# Side-chain edits to a minibinder against RimI

The starting design was a helical minibinder of 66 residues, modelled against ribosomal protein S18 acetylase RimI. All structures and binding effects described here were predicted by computation rather than measured.

Target sequence: MIRIVGPDDWAEWRDLRLAALRDAPSAFTATLADWHDAPERRWRDRLANSFNVVADLDGRAVGMATGFPRDGEVELGTLWVAPHARGRGVGEALVRAVLSWAQDRRVTLRVADHNTAAEALYRRLGFTGYGRLEYQTESRPPI

Starting design: QEYDEEDLEEVIKQFPEELQERFRRVAKEVMKKNGMSANNFLHLYKQFEGMSPKSFIEWLERFLQQ

Predicted starting complex, target first:
Amino acid sequence: MIRIVGPDDWAEWRDLRLAALRDAPSAFTATLADWHDAPERRWRDRLANSFNVVADLDGRAVGMATGFPRDGEVELGTLWVAPHARGRGVGEALVRAVLSWAQDRRVTLRVADHNTAAEALYRRLGFTGYGRLEYQTESRPPI
Amino acid sequence: QEYDEEDLEEVIKQFPEELQERFRRVAKEVMKKNGMSANNFLHLYKQFEGMSPKSFIEWLERFLQQ
Repeated sequence: MIRIVGPDDWAEWRDLRLAALRDAPSAFTATLADWHDAPERRWRDRLANSFNVVADLDGRAVGMATGFPRDGEVELGTLWVAPHARGRGVGEALVRAVLSWAQDRRVTLRVADHNTAAEALYRRLGFTGYGRLEYQTESRPPI
Repeated sequence: QEYDEEDLEEVIKQFPEELQERFRRVAKEVMKKNGMSANNFLHLYKQFEGMSPKSFIEWLERFLQQ
């Protein structure tokens, strides 16, 4: 299940984010060192300024994603799925939730060259390009 | 800024009168289904800046069907 989260969910988000930074530090521009000791207000502010979703599986949060508004566009980021929940469509559901919120806005993201699993997911969902990918809405399928 | 139930009612009252009860109902259902506070709901609403009231309500209704 995809759940929209906000500032009052800061502690749950913190735990997911720190787990993601420990699991896959090279996948994110944020670092564990920068966020490990961040106070509650910093986490709340992080959630107040973007569109944030969590995926639940068997009553537990197993993944997250963010849509960042950028001058009339959206940057997709903070995508992570816990290792035990991978290969079950969770990443796709998270990305589709951000795309649904973005509507007709341009959606882009950055993916590291070595992150072949994430790149394959994005290309399967209709993103194209190199380094910085862009969602293609040419056929405008329903989301 | 932190919002409460009073702030939510003020936002609802700014919607066209014919949409207010529909909005109130869908907001309560989204908040219940997601365990979402009024504060979280109003921060979500702010992320839809530029969307018409009717379009926002319809997006919420589609979200509930998932």

The binder sat with its third helix across the site. Its S37, N39 and N40 hydrogen-bonded to an acidic target loop carrying D8 and D9. Binder M36, L44, F48, W59 and F63 covered a hydrophobic patch formed by target I4, F51 and W101, with binder N34, H43, Q47 and M51 making contacts around it. This was the first working design, and each variant was built on and compared with the working design of the moment.

1. Q47->Y replaced a helix 3 glutamine that hydrogen-bonded to the backbone of target A48 and lay against S50 and W101. The variant underperformed badly in silico and was dropped. The tyrosine bonded to the target backbone at A48, N49 and S50 and reached P69, though the backbone bond to W101 was lost. A bulky, rigid ring may have fitted poorly despite its added contacts.

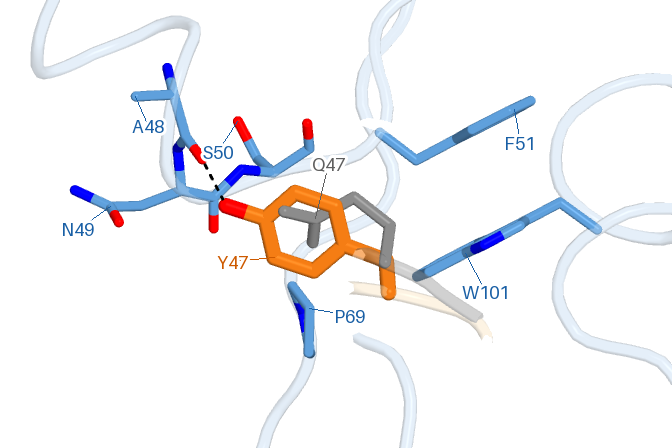
Binder Q47->Y near target A48, N49, S50, P69 and W101, with the old side chain gray, the new one orange and target residues blue. Each close-up shows one of several predicted models, with close polar atoms joined by dashes; a bond that most other predictions lack is treated as absent in the text.

2. N40->W changed a helix 3 asparagine that rested on target G6 and D8 and hydrogen-bonded to D9 and the D8 backbone. The edit was predicted to be very damaging and was not kept. The binder could no longer be placed reliably on the target. The indole was probably too large for this close polar contact and unable to reproduce the amide's bonds.

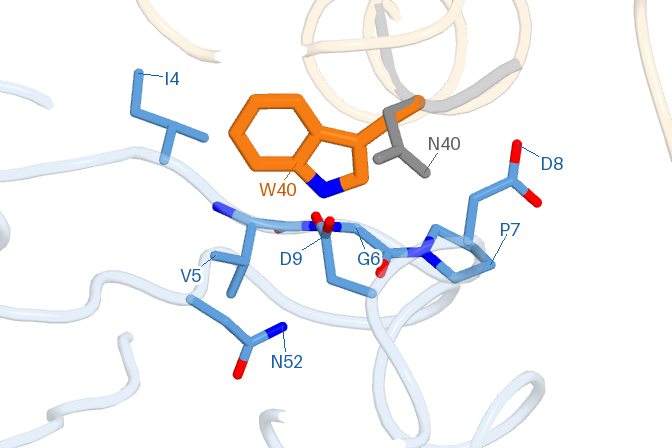
Binder N40->W, laid onto the earlier design's pose, near target G6, P7, D8 and D9.

3. A38->V enlarged a helix 3 residue that had no consistent contact with the target. This variant outperformed the working design in silico and took its place. Valine made no lasting contact either, so the interface did not explain the gain. Better packing within the binder was one possibility.

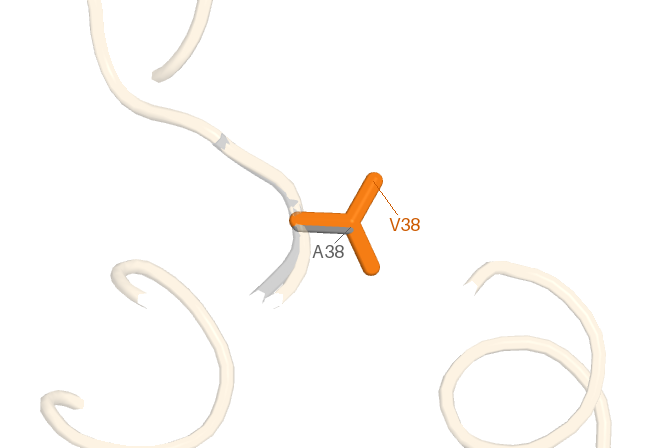
Binder A38->V, with no target residue close enough to be drawn.

4. Q47->N shortened the amide side chain that met target A48, S50 and W101. The change was predicted to be harmless but no real gain, so glutamine stayed. Asparagine bonded to the backbone of target A48 and S50 and touched N49, while losing W101. The gains and losses may have cancelled.

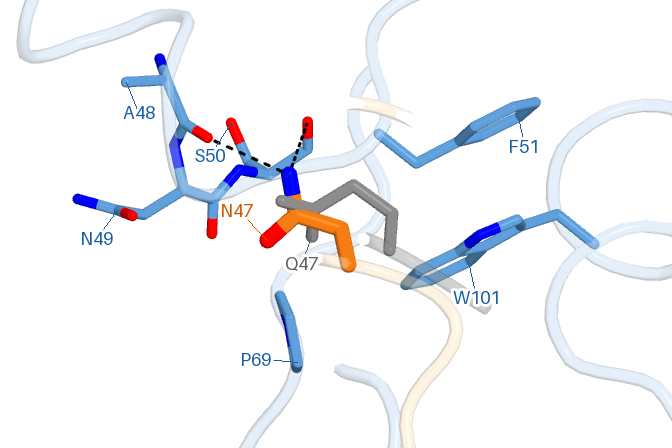
Binder Q47->N beside target A48, N49, S50 and W101.

5. L44->F put a ring in place of the helix 3 leucine seated on target I4 and F51. It was predicted to be harmful, and leucine was retained. Phenylalanine touched the same residues, and binder Q47 gained contact with target N49. The contacts gave no clear cause, though the space may have suited leucine's smaller size.

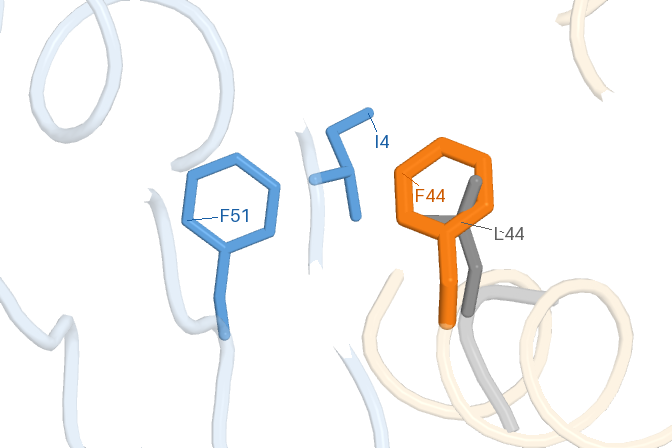
Binder L44->F with target I4 and F51.

6. M51->W altered a binder loop residue that leaned on target Q103. Predicted to be advantageous, the edit joined V38 in the working design. Tryptophan had the same partner, and its broad ring may have covered that glutamine more fully.

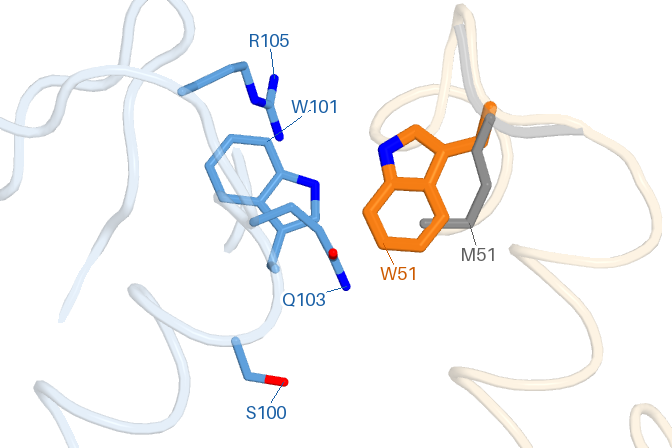
Binder M51->W near target S100, W101, Q103 and R105.

7. L44->F again replaced the leucine on target I4 and F51, now in a binder carrying W51. This time the variant underperformed by a wide margin in silico, and it was discarded. The ring once more found no new partners, consistent with bulk that the site could not use. The contacts did not show why the penalty was larger.

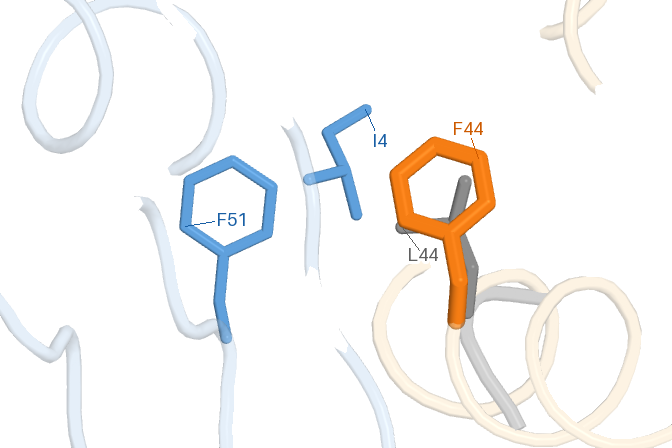
Binder L44->F beside target I4 and F51.

8. W59->F reduced the helix 4 tryptophan that spanned target I4, F51, S100 and W101 and hydrogen-bonded to S100. The edit was predicted to be damaging and was left out. Phenylalanine touched only target S100 and W101, without the hydrogen bonds. New contacts from binder F48 to target F51 and from binder F63 to target I2 apparently could not make up for the indole's reach and NH donor.

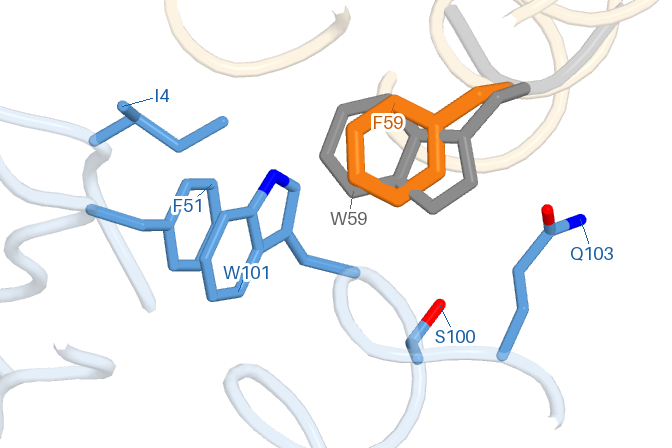
Binder W59->F among target I4, F51, S100 and W101.

9. L44->E swapped the leucine covering target I4 and F51 for an acid. This was predicted to be severely harmful, and the working design stood. No dependable bound arrangement emerged, probably because burying a carboxylate against hydrophobic side chains strips away its water without supplying a polar partner.

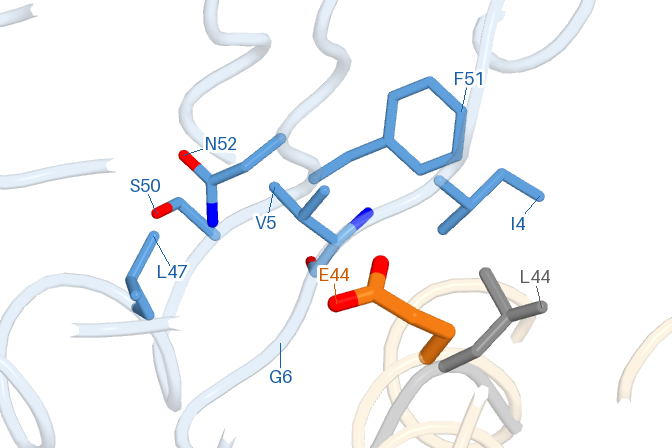
Binder L44->E, laid onto the earlier design's pose, near target I4, S50 and F51.

10. F63->Y added a hydroxyl to the helix 4 ring that lay on target I4. It was predicted to be tolerated, with no clear benefit, and was not adopted. Tyrosine kept that contact and hydrogen-bonded to the backbone of target I2 and I4. Those bonds may only have repaid the cost of taking the hydroxyl out of water.

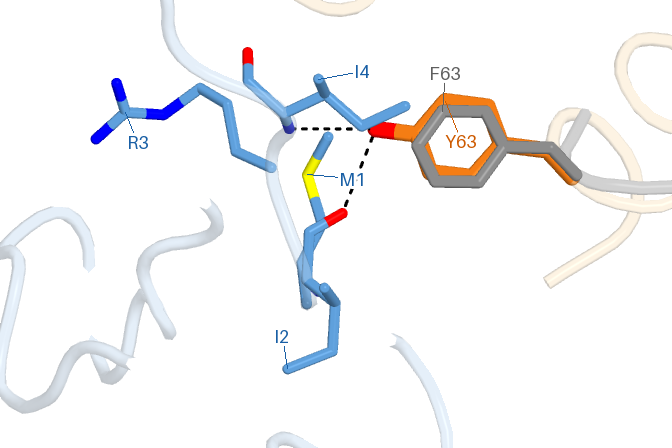
Binder F63->Y alongside target M1, I2, R3 and I4.

11. F63->I exchanged the same ring on target I4 for a branched aliphatic side chain. In silico the variant greatly underperformed, so phenylalanine remained. Isoleucine only grazed target I4, and binder W59 and Q66 lost their bonds to the target backbone at S100 and I2, respectively. A ring here probably both reached the target and steadied the neighbouring helix 4 contacts.

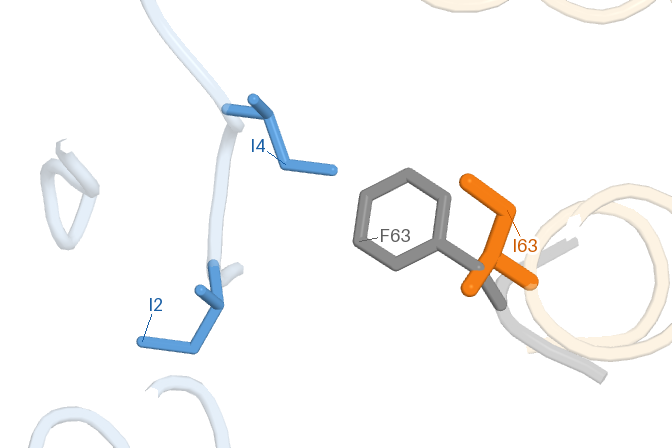
Binder F63->I with target I2 and I4.

12. N40->V placed a nonpolar residue of similar size where asparagine bonded to target D8 and D9. The edit was predicted to be highly damaging and was set aside. Valine still touched target G6 and D8 but made no hydrogen bonds. Together with the tryptophan variant, this suggested that the position depended on the amide's bonding as well as its size.

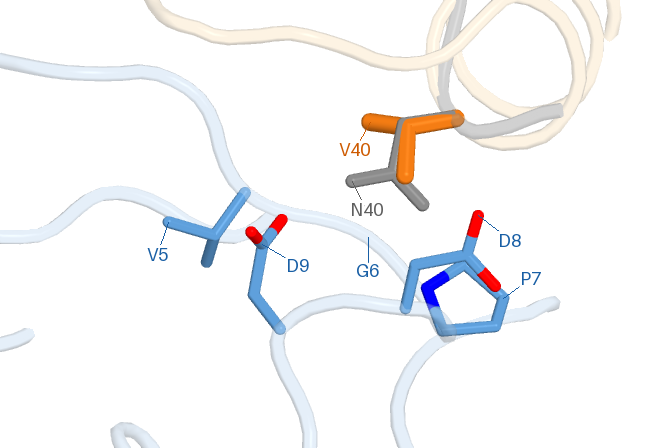
Binder N40->V beside target G6, P7, D8 and D9.

13. M36->Y changed a binder loop methionine that rested against target I4. It was predicted to be strongly harmful and went no further. Tyrosine contacted target I4 and V5 and bonded to their backbone. Binder F48 gained target F51, while binder H43 lost target A48, suggesting that making room for the ring shifted helix 3 unfavorably.

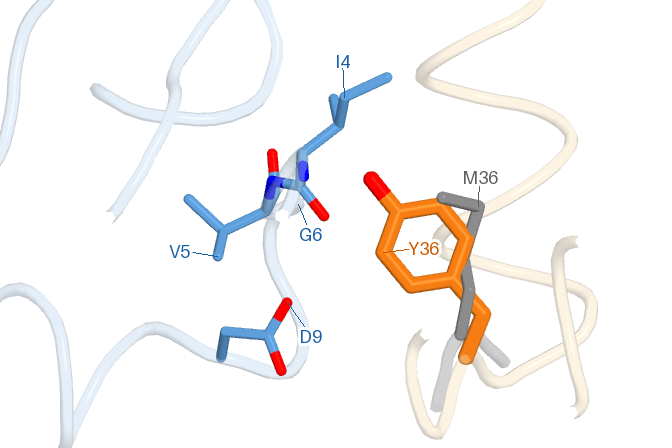
Binder M36->Y near target I4, V5, G6 and D9.

14. Q47->M replaced the glutamine that by then touched target N49, S50 and W101 and bonded to the A48 backbone. The edit was predicted to be helpful and was carried forward with V38 and W51. Methionine gave up the bond to target A48 but kept the other contacts, including its own backbone bond to W101, and added P69. A flexible nonpolar chain probably reached the proline without the bulk of tyrosine.

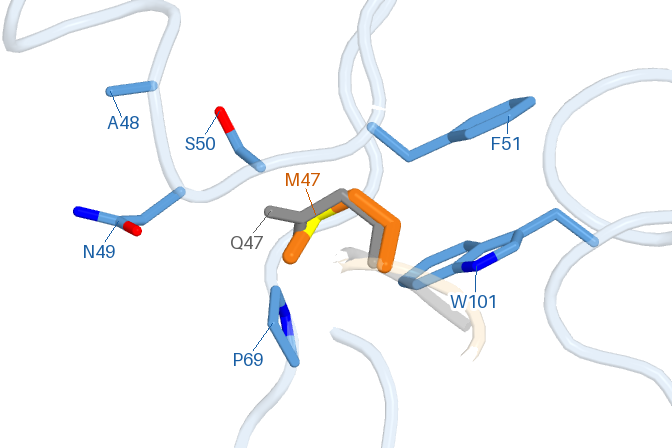
Binder Q47->M among target A48, N49, S50, P69 and W101.

15. W51->H put a smaller, more polar ring at the loop position lying on target Q103. The variant underperformed in silico, and tryptophan was kept. Histidine hydrogen-bonded to that glutamine instead of packing against it. Broad surface contact seemed to be worth more here than a bond for which water could compete.

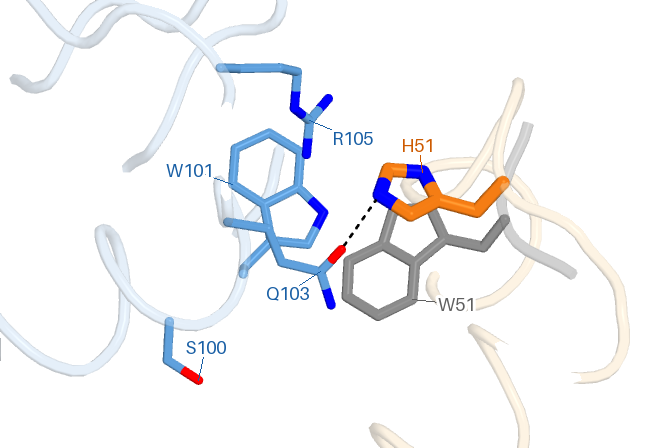
Binder W51->H near target S100, W101, Q103 and R105.

16. N34->Y replaced the helix 2 asparagine that touched target R3 and hydrogen-bonded to the I4 backbone. Predicted to be very harmful, it was not taken up. Tyrosine lay against target M1 and R3, and binder F63 picked up target I2, but the backbone bond was gone. The short amide had probably pinned the binder to this strand.

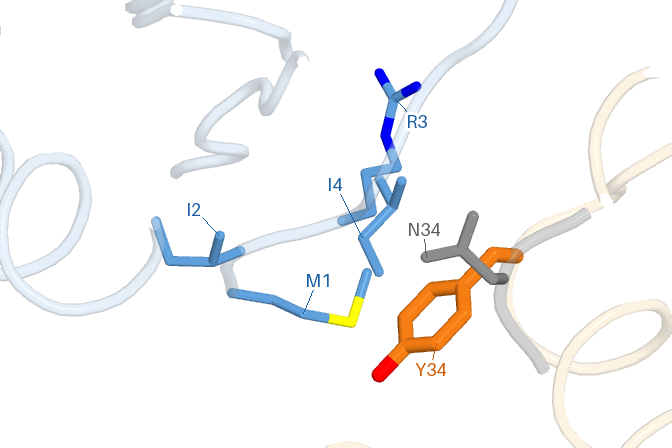
Binder N34->Y alongside target M1, I2, R3 and I4.

17. M36->I substituted a shorter, branched residue for the methionine on target I4. The edit was predicted to be damaging, and methionine stayed. Isoleucine scarcely reached target I4, and binder N34 lost both its R3 contact and its bond to the I4 backbone, although binder Q66 gained target I2. As with tyrosine here, the likely problem was losing a long, flexible chain that fitted without disturbing its neighbours.

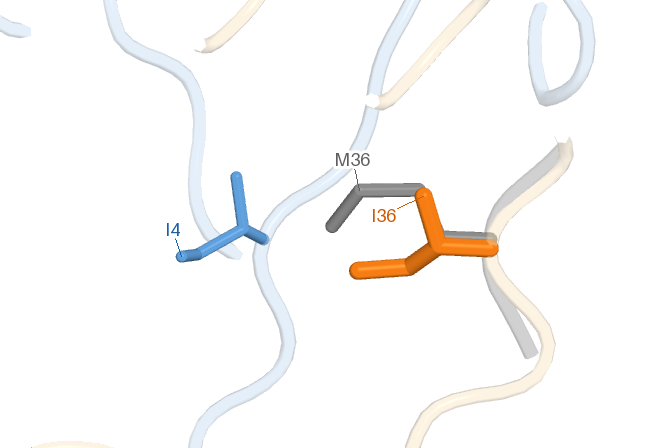
Binder M36->I next to target I4.

The best design overall carried A38->V, Q47->M and M51->W. It far outperformed the starting design in silico, and its interface was predicted with confidence.

Final design: QEYDEEDLEEVIKQFPEELQERFRRVAKEVMKKNGMSVNNFLHLYKMFEGWSPKSFIEWLERFLQQ

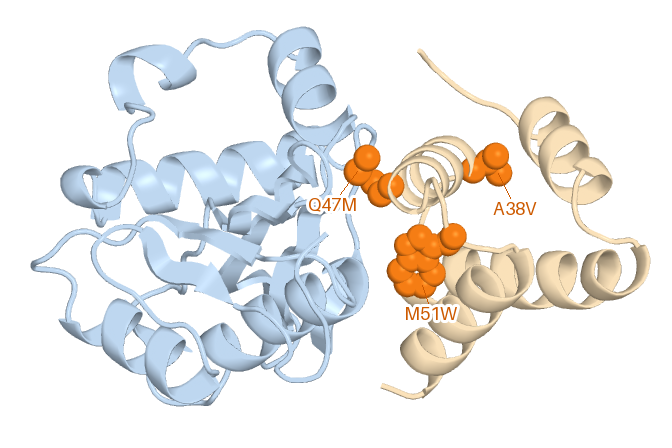
The whole final complex, with the target pale blue, the binder pale orange and the side chains that differ from the start as orange spheres.

The predictions favored a binder that covered target I4, F51 and W101 with closely fitted hydrophobic side chains. On the binder, that meant flexible methionine at 36, leucine at 44, tryptophan at 59 and an aromatic ring at 63. Small amides were preferred where hydrogen bonds appeared to hold the binder in place: N34 against the target I4 backbone, and N40 against target D8 and D9. Binder S37 and N39 also bonded to target D8 but were never varied. The predicted gains came from methionine at 47 reaching target P69, a broad ring at 51 on target Q103, and valine at 38, which had no stable target contact.

The predictions disfavored large rings at binder positions 34, 36, 40, 44 and 47, an acid at 44, and valine at 40. They also disfavored shorter or smaller side chains at 36, 51, 59 and 63. Extra hydrogen bonds alone were a poor guide, since tyrosine added them at 36, 47 and 63 without improving predicted binding.